# Substitutions in a nanobody directed at a Halostella universal stress protein

The target was a universal stress protein from Halostella, with the sequence: MLYLVGTDSVHTSADICDYLESRLDGDDVVGIAVVESGGGTAERDRREALNVLRVRLSAVATVGTAVRNGTVAEELREAIAERDADELVVCSRRGGPGANLGPGGSVGDLIADPPLPVTVVPRSP

The starting binder was a nanobody, numbered sequentially along its chain: EVQLVESGGGLVQAGESLRLSCAASGSIAGFNMLGWYRQPPGKQREGVAAIFSDGHIYYAESVKGRFAISKANAKNTVYLQMNSLRPEDTAVYYCKVRLNGVKYWGQGTQVTVSS

Structure prediction before any mutation:
Amino acid sequence: MLYLVGTDSVHTSADICDYLESRLDGDDVVGIAVVESGGGTAERDRREALNVLRVRLSAVATVGTAVRNGTVAEELREAIAERDADELVVCSRRGGPGANLGPGGSVGDLIADPPLPVTVVPRSP
Amino acid sequence: EVQLVESGGGLVQAGESLRLSCAASGSIAGFNMLGWYRQPPGKQREGVAAIFSDGHIYYAESVKGRFAISKANAKNTVYLQMNSLRPEDTAVYYCKVRLNGVKYWGQGTQVTVSS
């Protein structure tokens, strides 16, 4: 199976890894982190998030990563189609006003009308 | 339960055009995603073009401006218009439909572009 992982931070990546580590057995993982705006600091933060996936999951999967520029939902749709992903894995925000997975949010639109199976991992505080 | 049959492949010279068709045995109106994939010789299958249920359209960077995906729901058919073909476009082309959460693949049609 090819899992497409959307992440934006080290903490998001760690939560996703905690979920996936025991569920992978020779699967393929493509980690995607999207820069919507900002300079080199945003890109560096995204590369750090993706490095967590590479470090944690490479023992149980083949891991590729990419930083993409654009809107999160559009870039995830493109990656899903480009790679023929089997499943999208993303993380939710827990307990905060920014836990926006409903209609109208960028990622929320993918979850509301998903082109493939979507797993939403609960975020740790 | 849905069968997909591709047609329109063949041997052409560089710069020529082909139109691929994918006929579905049942309605595709409720699709999640429709697409064309290709497997070049000795390489893994890669995405070429896709239509999402919300109307978003994807094209691989290597085919943008040359290929156009479309559908005709009344005919349960997905098309790929391939213009300005290059030897690098040589591959087996597969139709894919995700419908009600289930993936369906066609058997593939060979496209060969000679220089």

All structures and outcomes described here were computed, so no statement about binding rests on experiment.

## Round 1: R98N

The CDR3 substitution R98N ranked far worse than the starting design, which served as the baseline. The arginine had hydrogen-bonded to the backbone of target P115 and rested against L116, whereas the variant could not be placed reliably. Asparagine was probably too short to reach this target loop.

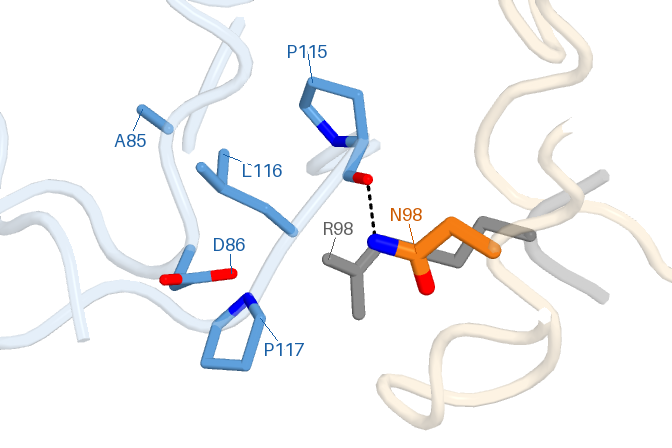
R98N is shown near target P115 and L116, with the old side chain in gray, the new one in orange and target residues in blue. Here and below, any dashes link polar atoms that lie close in one sampled model; the text follows the consensus of the predictions, so the two can differ.

## Round 2: N32G

In CDR1, N32G was predicted to be very harmful. The asparagine had lain against target P115, and without it no dependable binding mode emerged. Glycine may have both removed that contact and loosened the binder's loop.

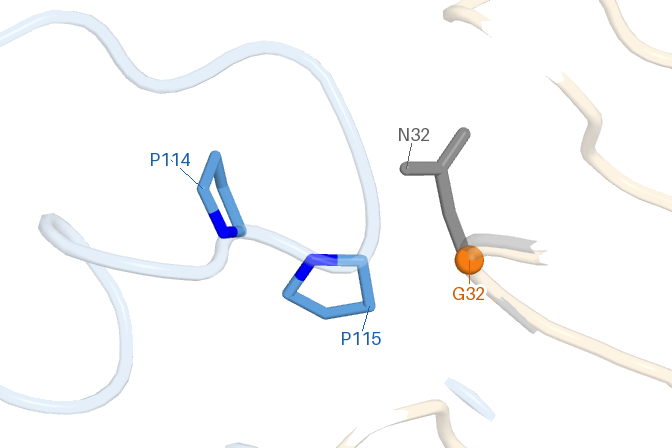
N32G is overlaid on the earlier pose beside target P114 and P115.

## Round 3: Y58R

Y58R, in CDR2, ranked far worse. The tyrosine had covered E78, A81 and E82 on a target helix, and the variant's placement was uncertain. Although arginine complements glutamate in charge, the ring's fit against the helix apparently mattered more.

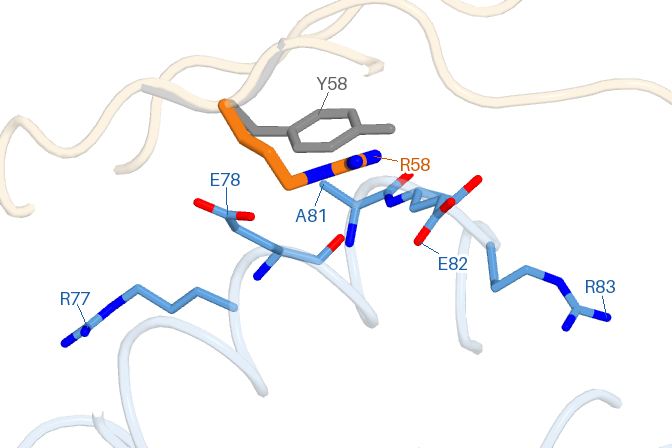
Y58R is overlaid on the earlier pose near target E78, A81 and E82.

## Round 4: D54N

The CDR2 substitution D54N was predicted to be helpful and entered the baseline. The aspartate had formed a salt bridge with target R77, while asparagine only grazed target R77 and D113. Elsewhere, binder M33 gained contact with target A81, and binder H56 a hydrogen bond to target E78. Removing a negative charge near target D113 may have let the loop settle better, outweighing the lost salt bridge.

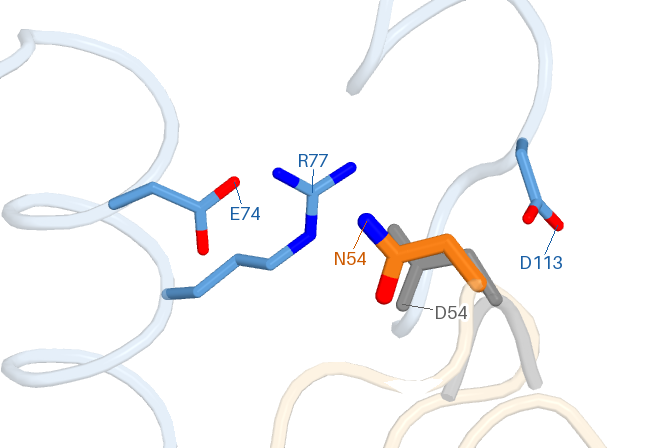
D54N is shown with target E74, R77 and D113.

## Round 5: R98K

With R98K, the design ranked far worse. Arginine's contacts with target P115 and L116 gave way to a complex with no trustworthy arrangement. Since lysine retains the positive charge, the broad, flat end of arginine seemed to offer something that charge alone could not.

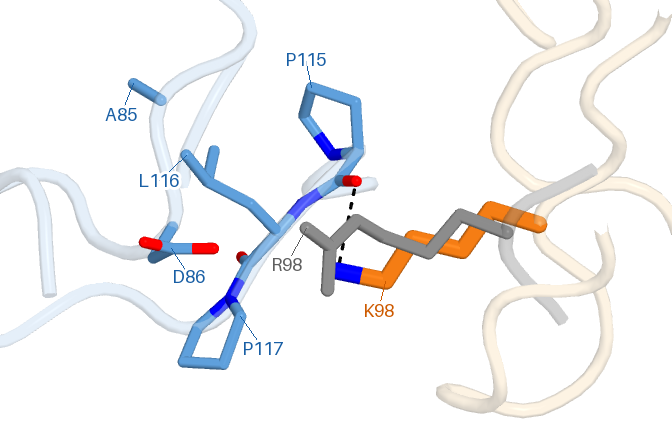
R98K appears beside target A85, D86 and P115 to P117.

## Round 6: H56F

H56F, in CDR2, was predicted to be harmless, ranking about level with the baseline, and was not retained. Histidine had touched target E74 and R77 and hydrogen-bonded to E74 and E78. Phenylalanine lay against the same residues without those bonds, suggesting that ring packing could compensate for them.

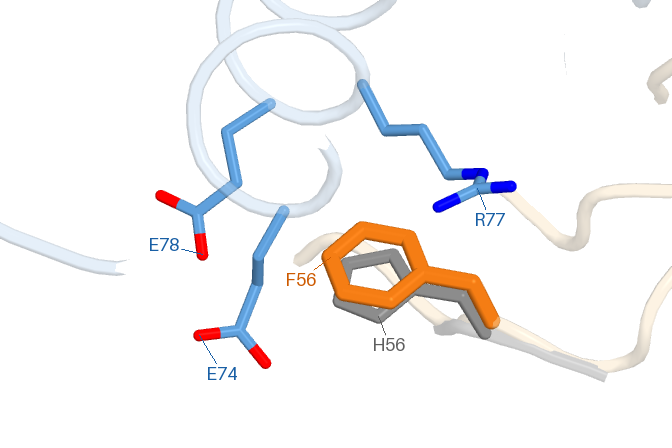
H56F is drawn against target E74, R77 and E78.

## Round 7: R98Y

R98Y ranked better and joined D54N in the baseline. Tyrosine gave up arginine's hydrogen bond to the target backbone but spread across target P115, L116 and P117. Aromatic rings stack well on proline, which plausibly explained the gain. Binder N32 also traded its contact with target P115 for a hydrogen bond to D113, binder H56 settled against target E78, and binder Y37 lost its bond to the backbone of target A81.

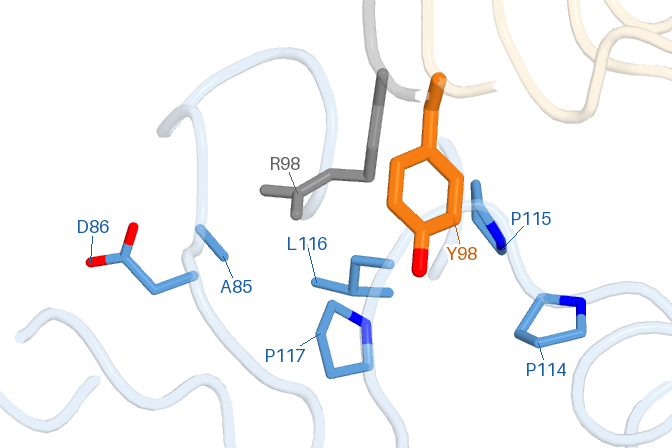
R98Y is shown alongside target P115, L116 and P117.

## Round 8: S53D+K96Y+Y98D

The combination S53D+K96Y+Y98D was predicted to be harmful. In the baseline, binder S53 had hydrogen-bonded to target D113, binder K96 had paired with target D84, and binder Y98 had covered the proline-rich loop. The variant bound in a different pose, with D53 brushing target R54, Y96 brushing target S58, and D98 lacking a stable partner. Added negative charge probably suited the acidic site poorly, but no single substitution could be blamed.

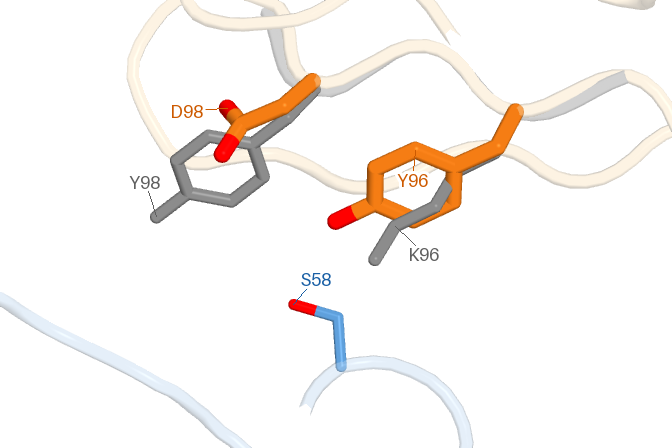
Y98D and K96Y are shown with target S58, the old binder superimposed on the new pose.

## Round 9: H56K

H56K ranked worse. Lysine formed a salt bridge with target E74 but lost histidine's contacts with target R77 and E78. A ring spanning the helix surface therefore appeared more useful than an isolated charge pair.

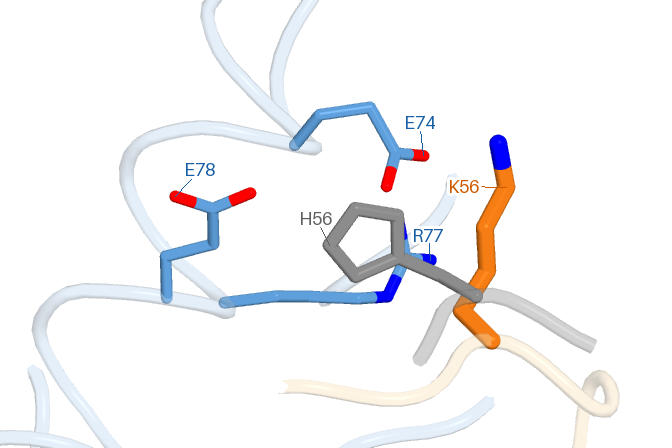
H56K appears with target E74, R77 and E78.

## Round 10: H56Y+K96H+Y98R

Together, H56Y+K96H+Y98R were predicted to be helpful. Binder Y56 preserved the packing against target E74, R77 and E78 and the hydrogen bond to E78. In CDR3, H96 replaced lysine's salt bridge to target D84 with a hydrogen bond. The restored R98 gave up tyrosine's packing, formed its own salt bridge to target D84, and bonded to the target backbone at A85 and P115.

Binder Y37 regained its bond to target A81, and binder K103 added one to the backbone of target D84. Binder N32 returned from target D113 to P115, which binder M33 no longer contacted. The richer polar network around target D84 may explain the improvement, although the individual contributions were not separated. The baseline now carried D54N+H56Y+K96H.

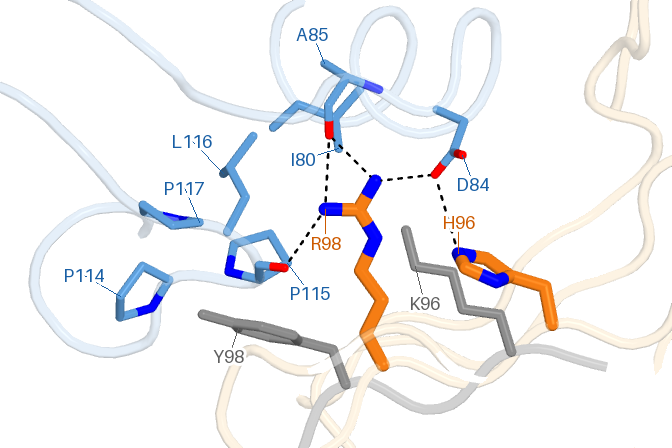
Y98R and K96H are drawn near target D84, A85 and P115.

## Round 11: F52W

The CDR2 substitution F52W ranked far worse. Phenylalanine had sat among target R77, A81 and P115, bridging helix and loop. Tryptophan kept the contacts with R77 and P115 but touched I80 in place of A81, suggesting that the larger ring could not seat in the same way.

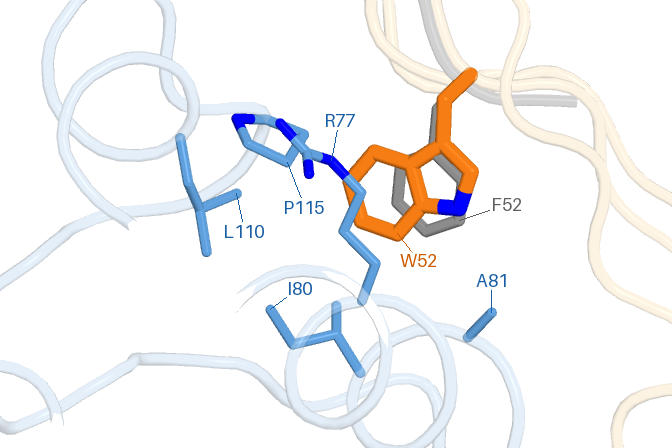
F52W is shown among target R77, I80, A81 and P115.

## Round 12: Y56W

Y56W was predicted to be strongly harmful. Tryptophan kept target R77 but left E74 and E78 for L110 and P115, and binder N54 gained contacts with target D113 and P115. Meanwhile, binder N32 and M33 lost their packing, and binder G47 its backbone hydrogen bond with target E82. Accommodating the bulkier ring seemed to disturb much of the interface.

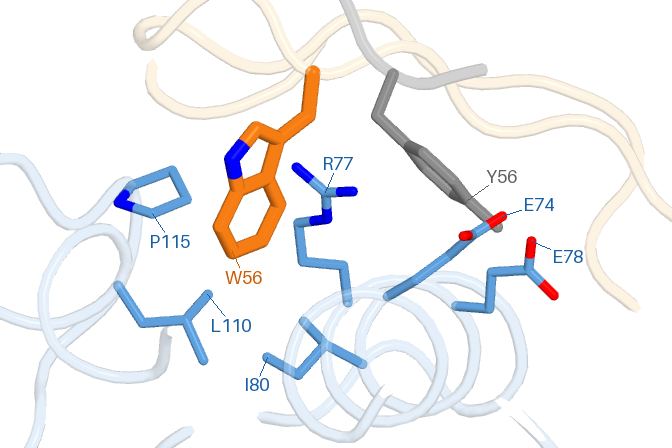
Y56W appears with target E74, R77, E78, L110 and P115.

## Round 13: Y59N

The ranking was essentially unchanged by Y59N, which was not carried forward. Both side chains at this CDR2 position only skimmed target E78, consistent with a peripheral role.

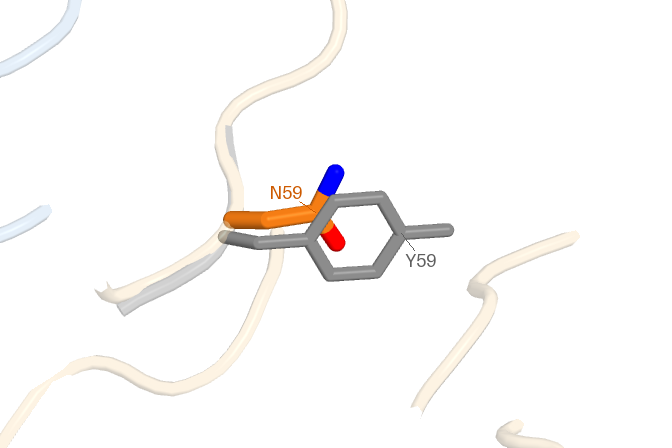
Y59N is shown with no target residue near enough to draw.

## Round 14: F52Y+R98G+K103R

F52Y+R98G+K103R ranked far worse. The substitutions altered the ring between the target's helix and loop, removed the arginine bound to target D84, and replaced the lysine paired with target D84 and D86. No convincing pose was found, so the contacts could not show which change mattered most.

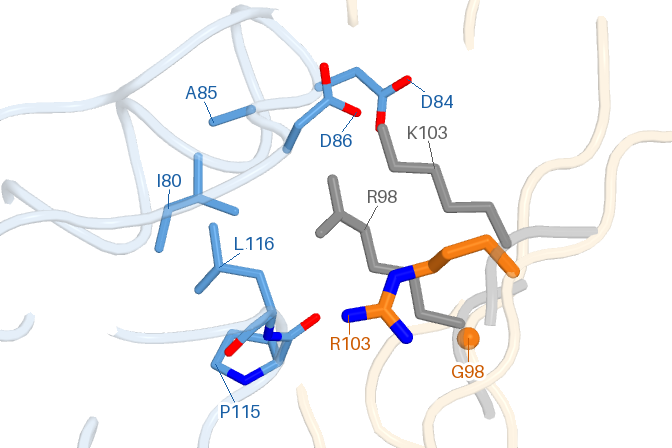
K103R and R98G are overlaid on the earlier pose near target D84, A85, D86 and P115.

## Round 15: N54E+R98L+K103N

N54E+R98L+K103N was predicted to be harmful. Binder N54 had made little contact, but R98 and K103 had supplied the salt bridges to the target's acidic loop, and their loss may explain why the nanobody moved elsewhere. There, binder L98 lay against target R47, E48 and N51, and binder N103 grazed target N51. Binder E54 touched target V10 while sitting near the like charge of target E48.

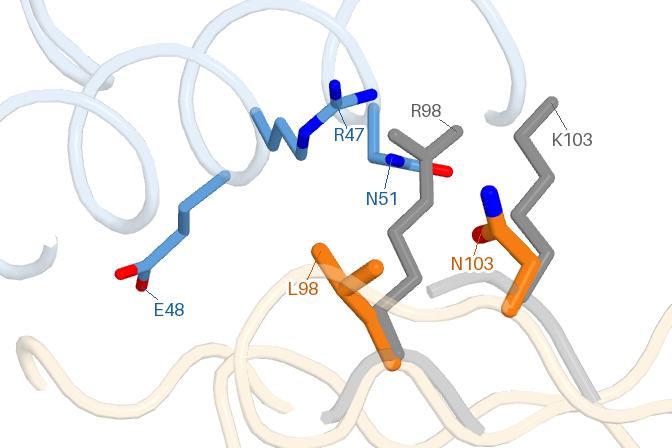
R98L and K103N are shown with target R47, E48 and N51, the old binder superimposed on the new pose.

## Round 16: F52Y

On its own, F52Y ranked far worse. Phenylalanine had fitted against target R77, A81 and P115, but the tyrosine variant had no well-defined placement. The site probably lacked either room or a hydrogen-bonding partner for the hydroxyl. This substitution alone could have accounted for the result of round 14.

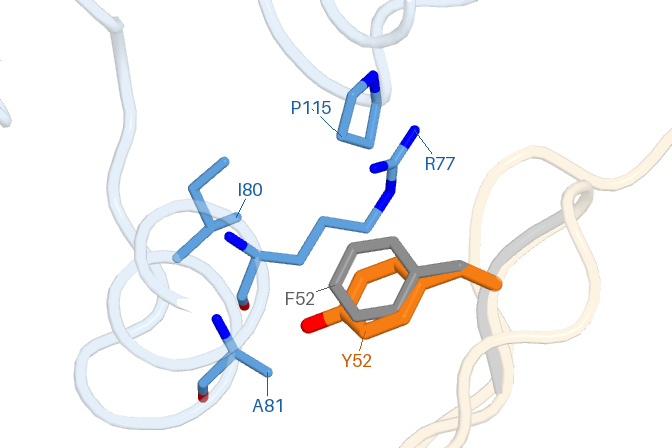
F52Y is overlaid on the earlier pose among target R77, I80, A81 and P115.

## Round 17: H96N

H96N was predicted to be highly harmful. Histidine had hydrogen-bonded to target D84, and the variant could not be positioned with confidence. Lysine and histidine both reach farther than asparagine and can carry positive charge, either of which might explain the preference.

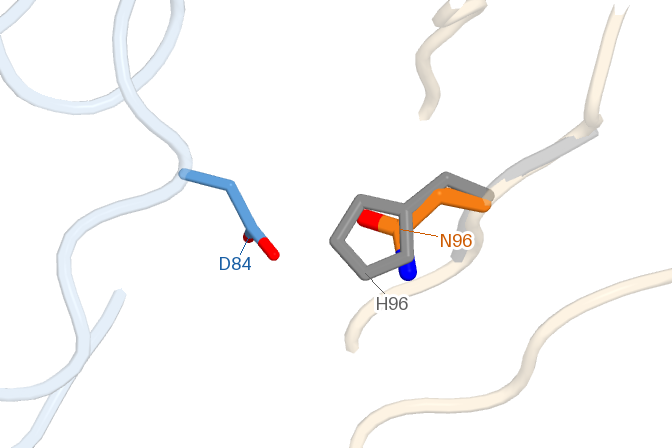
H96N is overlaid on the earlier pose beside target D84.

## Round 18: Y58E

The variant carrying Y58E ranked far worse. It lacked the ring that had covered target E78, A81 and E82, and yielded no reliable complex. Repulsion from the glutamates may have contributed, but because arginine had also fared badly, lost aromatic packing was the likelier common cause.

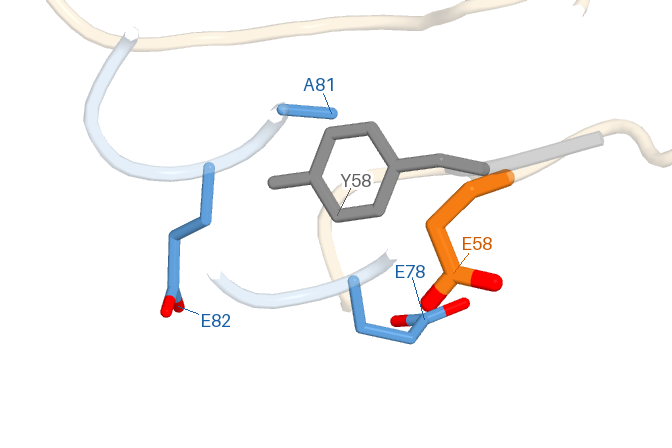
Y58E is overlaid on the earlier pose facing target E78, A81 and E82.

## The final design: D54N+H56Y+K96H

The best design was the baseline established in round 10. It ranked far better than the starting nanobody, and its interface was predicted with confidence.

Its sequence was: EVQLVESGGGLVQAGESLRLSCAASGSIAGFNMLGWYRQPPGKQREGVAAIFSNGYIYYAESVKGRFAISKANAKNTVYLQMNSLRPEDTAVYYCHVRLNGVKYWGQGTQVTVSS

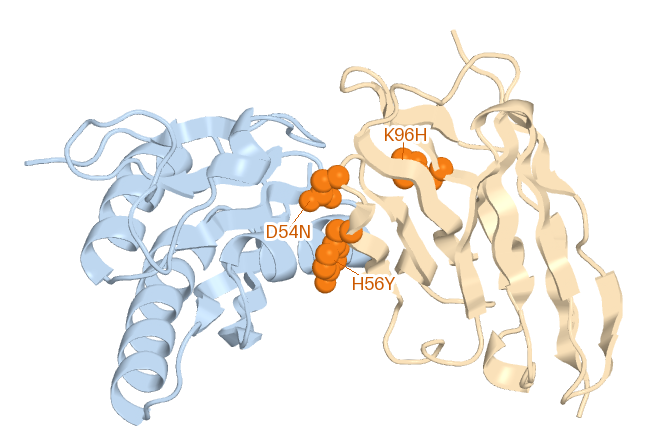
The final complex is shown with the target in pale blue, the binder in pale orange and the side chains that differ from the start as orange spheres.

## What the predictions favored

Along the target helix from E74 to E82, the predictions favored aromatic binder residues of particular sizes: phenylalanine at 52, tyrosine at 58 and a single ring at 56. Neutral asparagine was preferred to aspartate at binder position 54, next to the hydrogen bond from S53 to target D113. Binder N32 and M33 added packing on target P115 and A81, while framework residues Y37 and G47 bonded to the helix backbone.

At the target's acidic loop around D84 and D86, the favored binder offered hydrogen-bond donors and positive charge through H96, R98 and K103, supported by packing from W105. Position 98 appeared to need a large side chain with a flat end, either arginine or a tyrosine lying on the target's prolines.

The predictions disfavored enlarging binder F52, placing tryptophan or lysine at 56, and exchanging Y58 for either charge. They also disfavored glycine at 32, asparagine at 96, asparagine or lysine at 98, and combinations that added acidic residues while stripping CDR3 of basic ones. Even on this acidic surface, a complementary charge did not make up for the loss of a well-fitting side chain.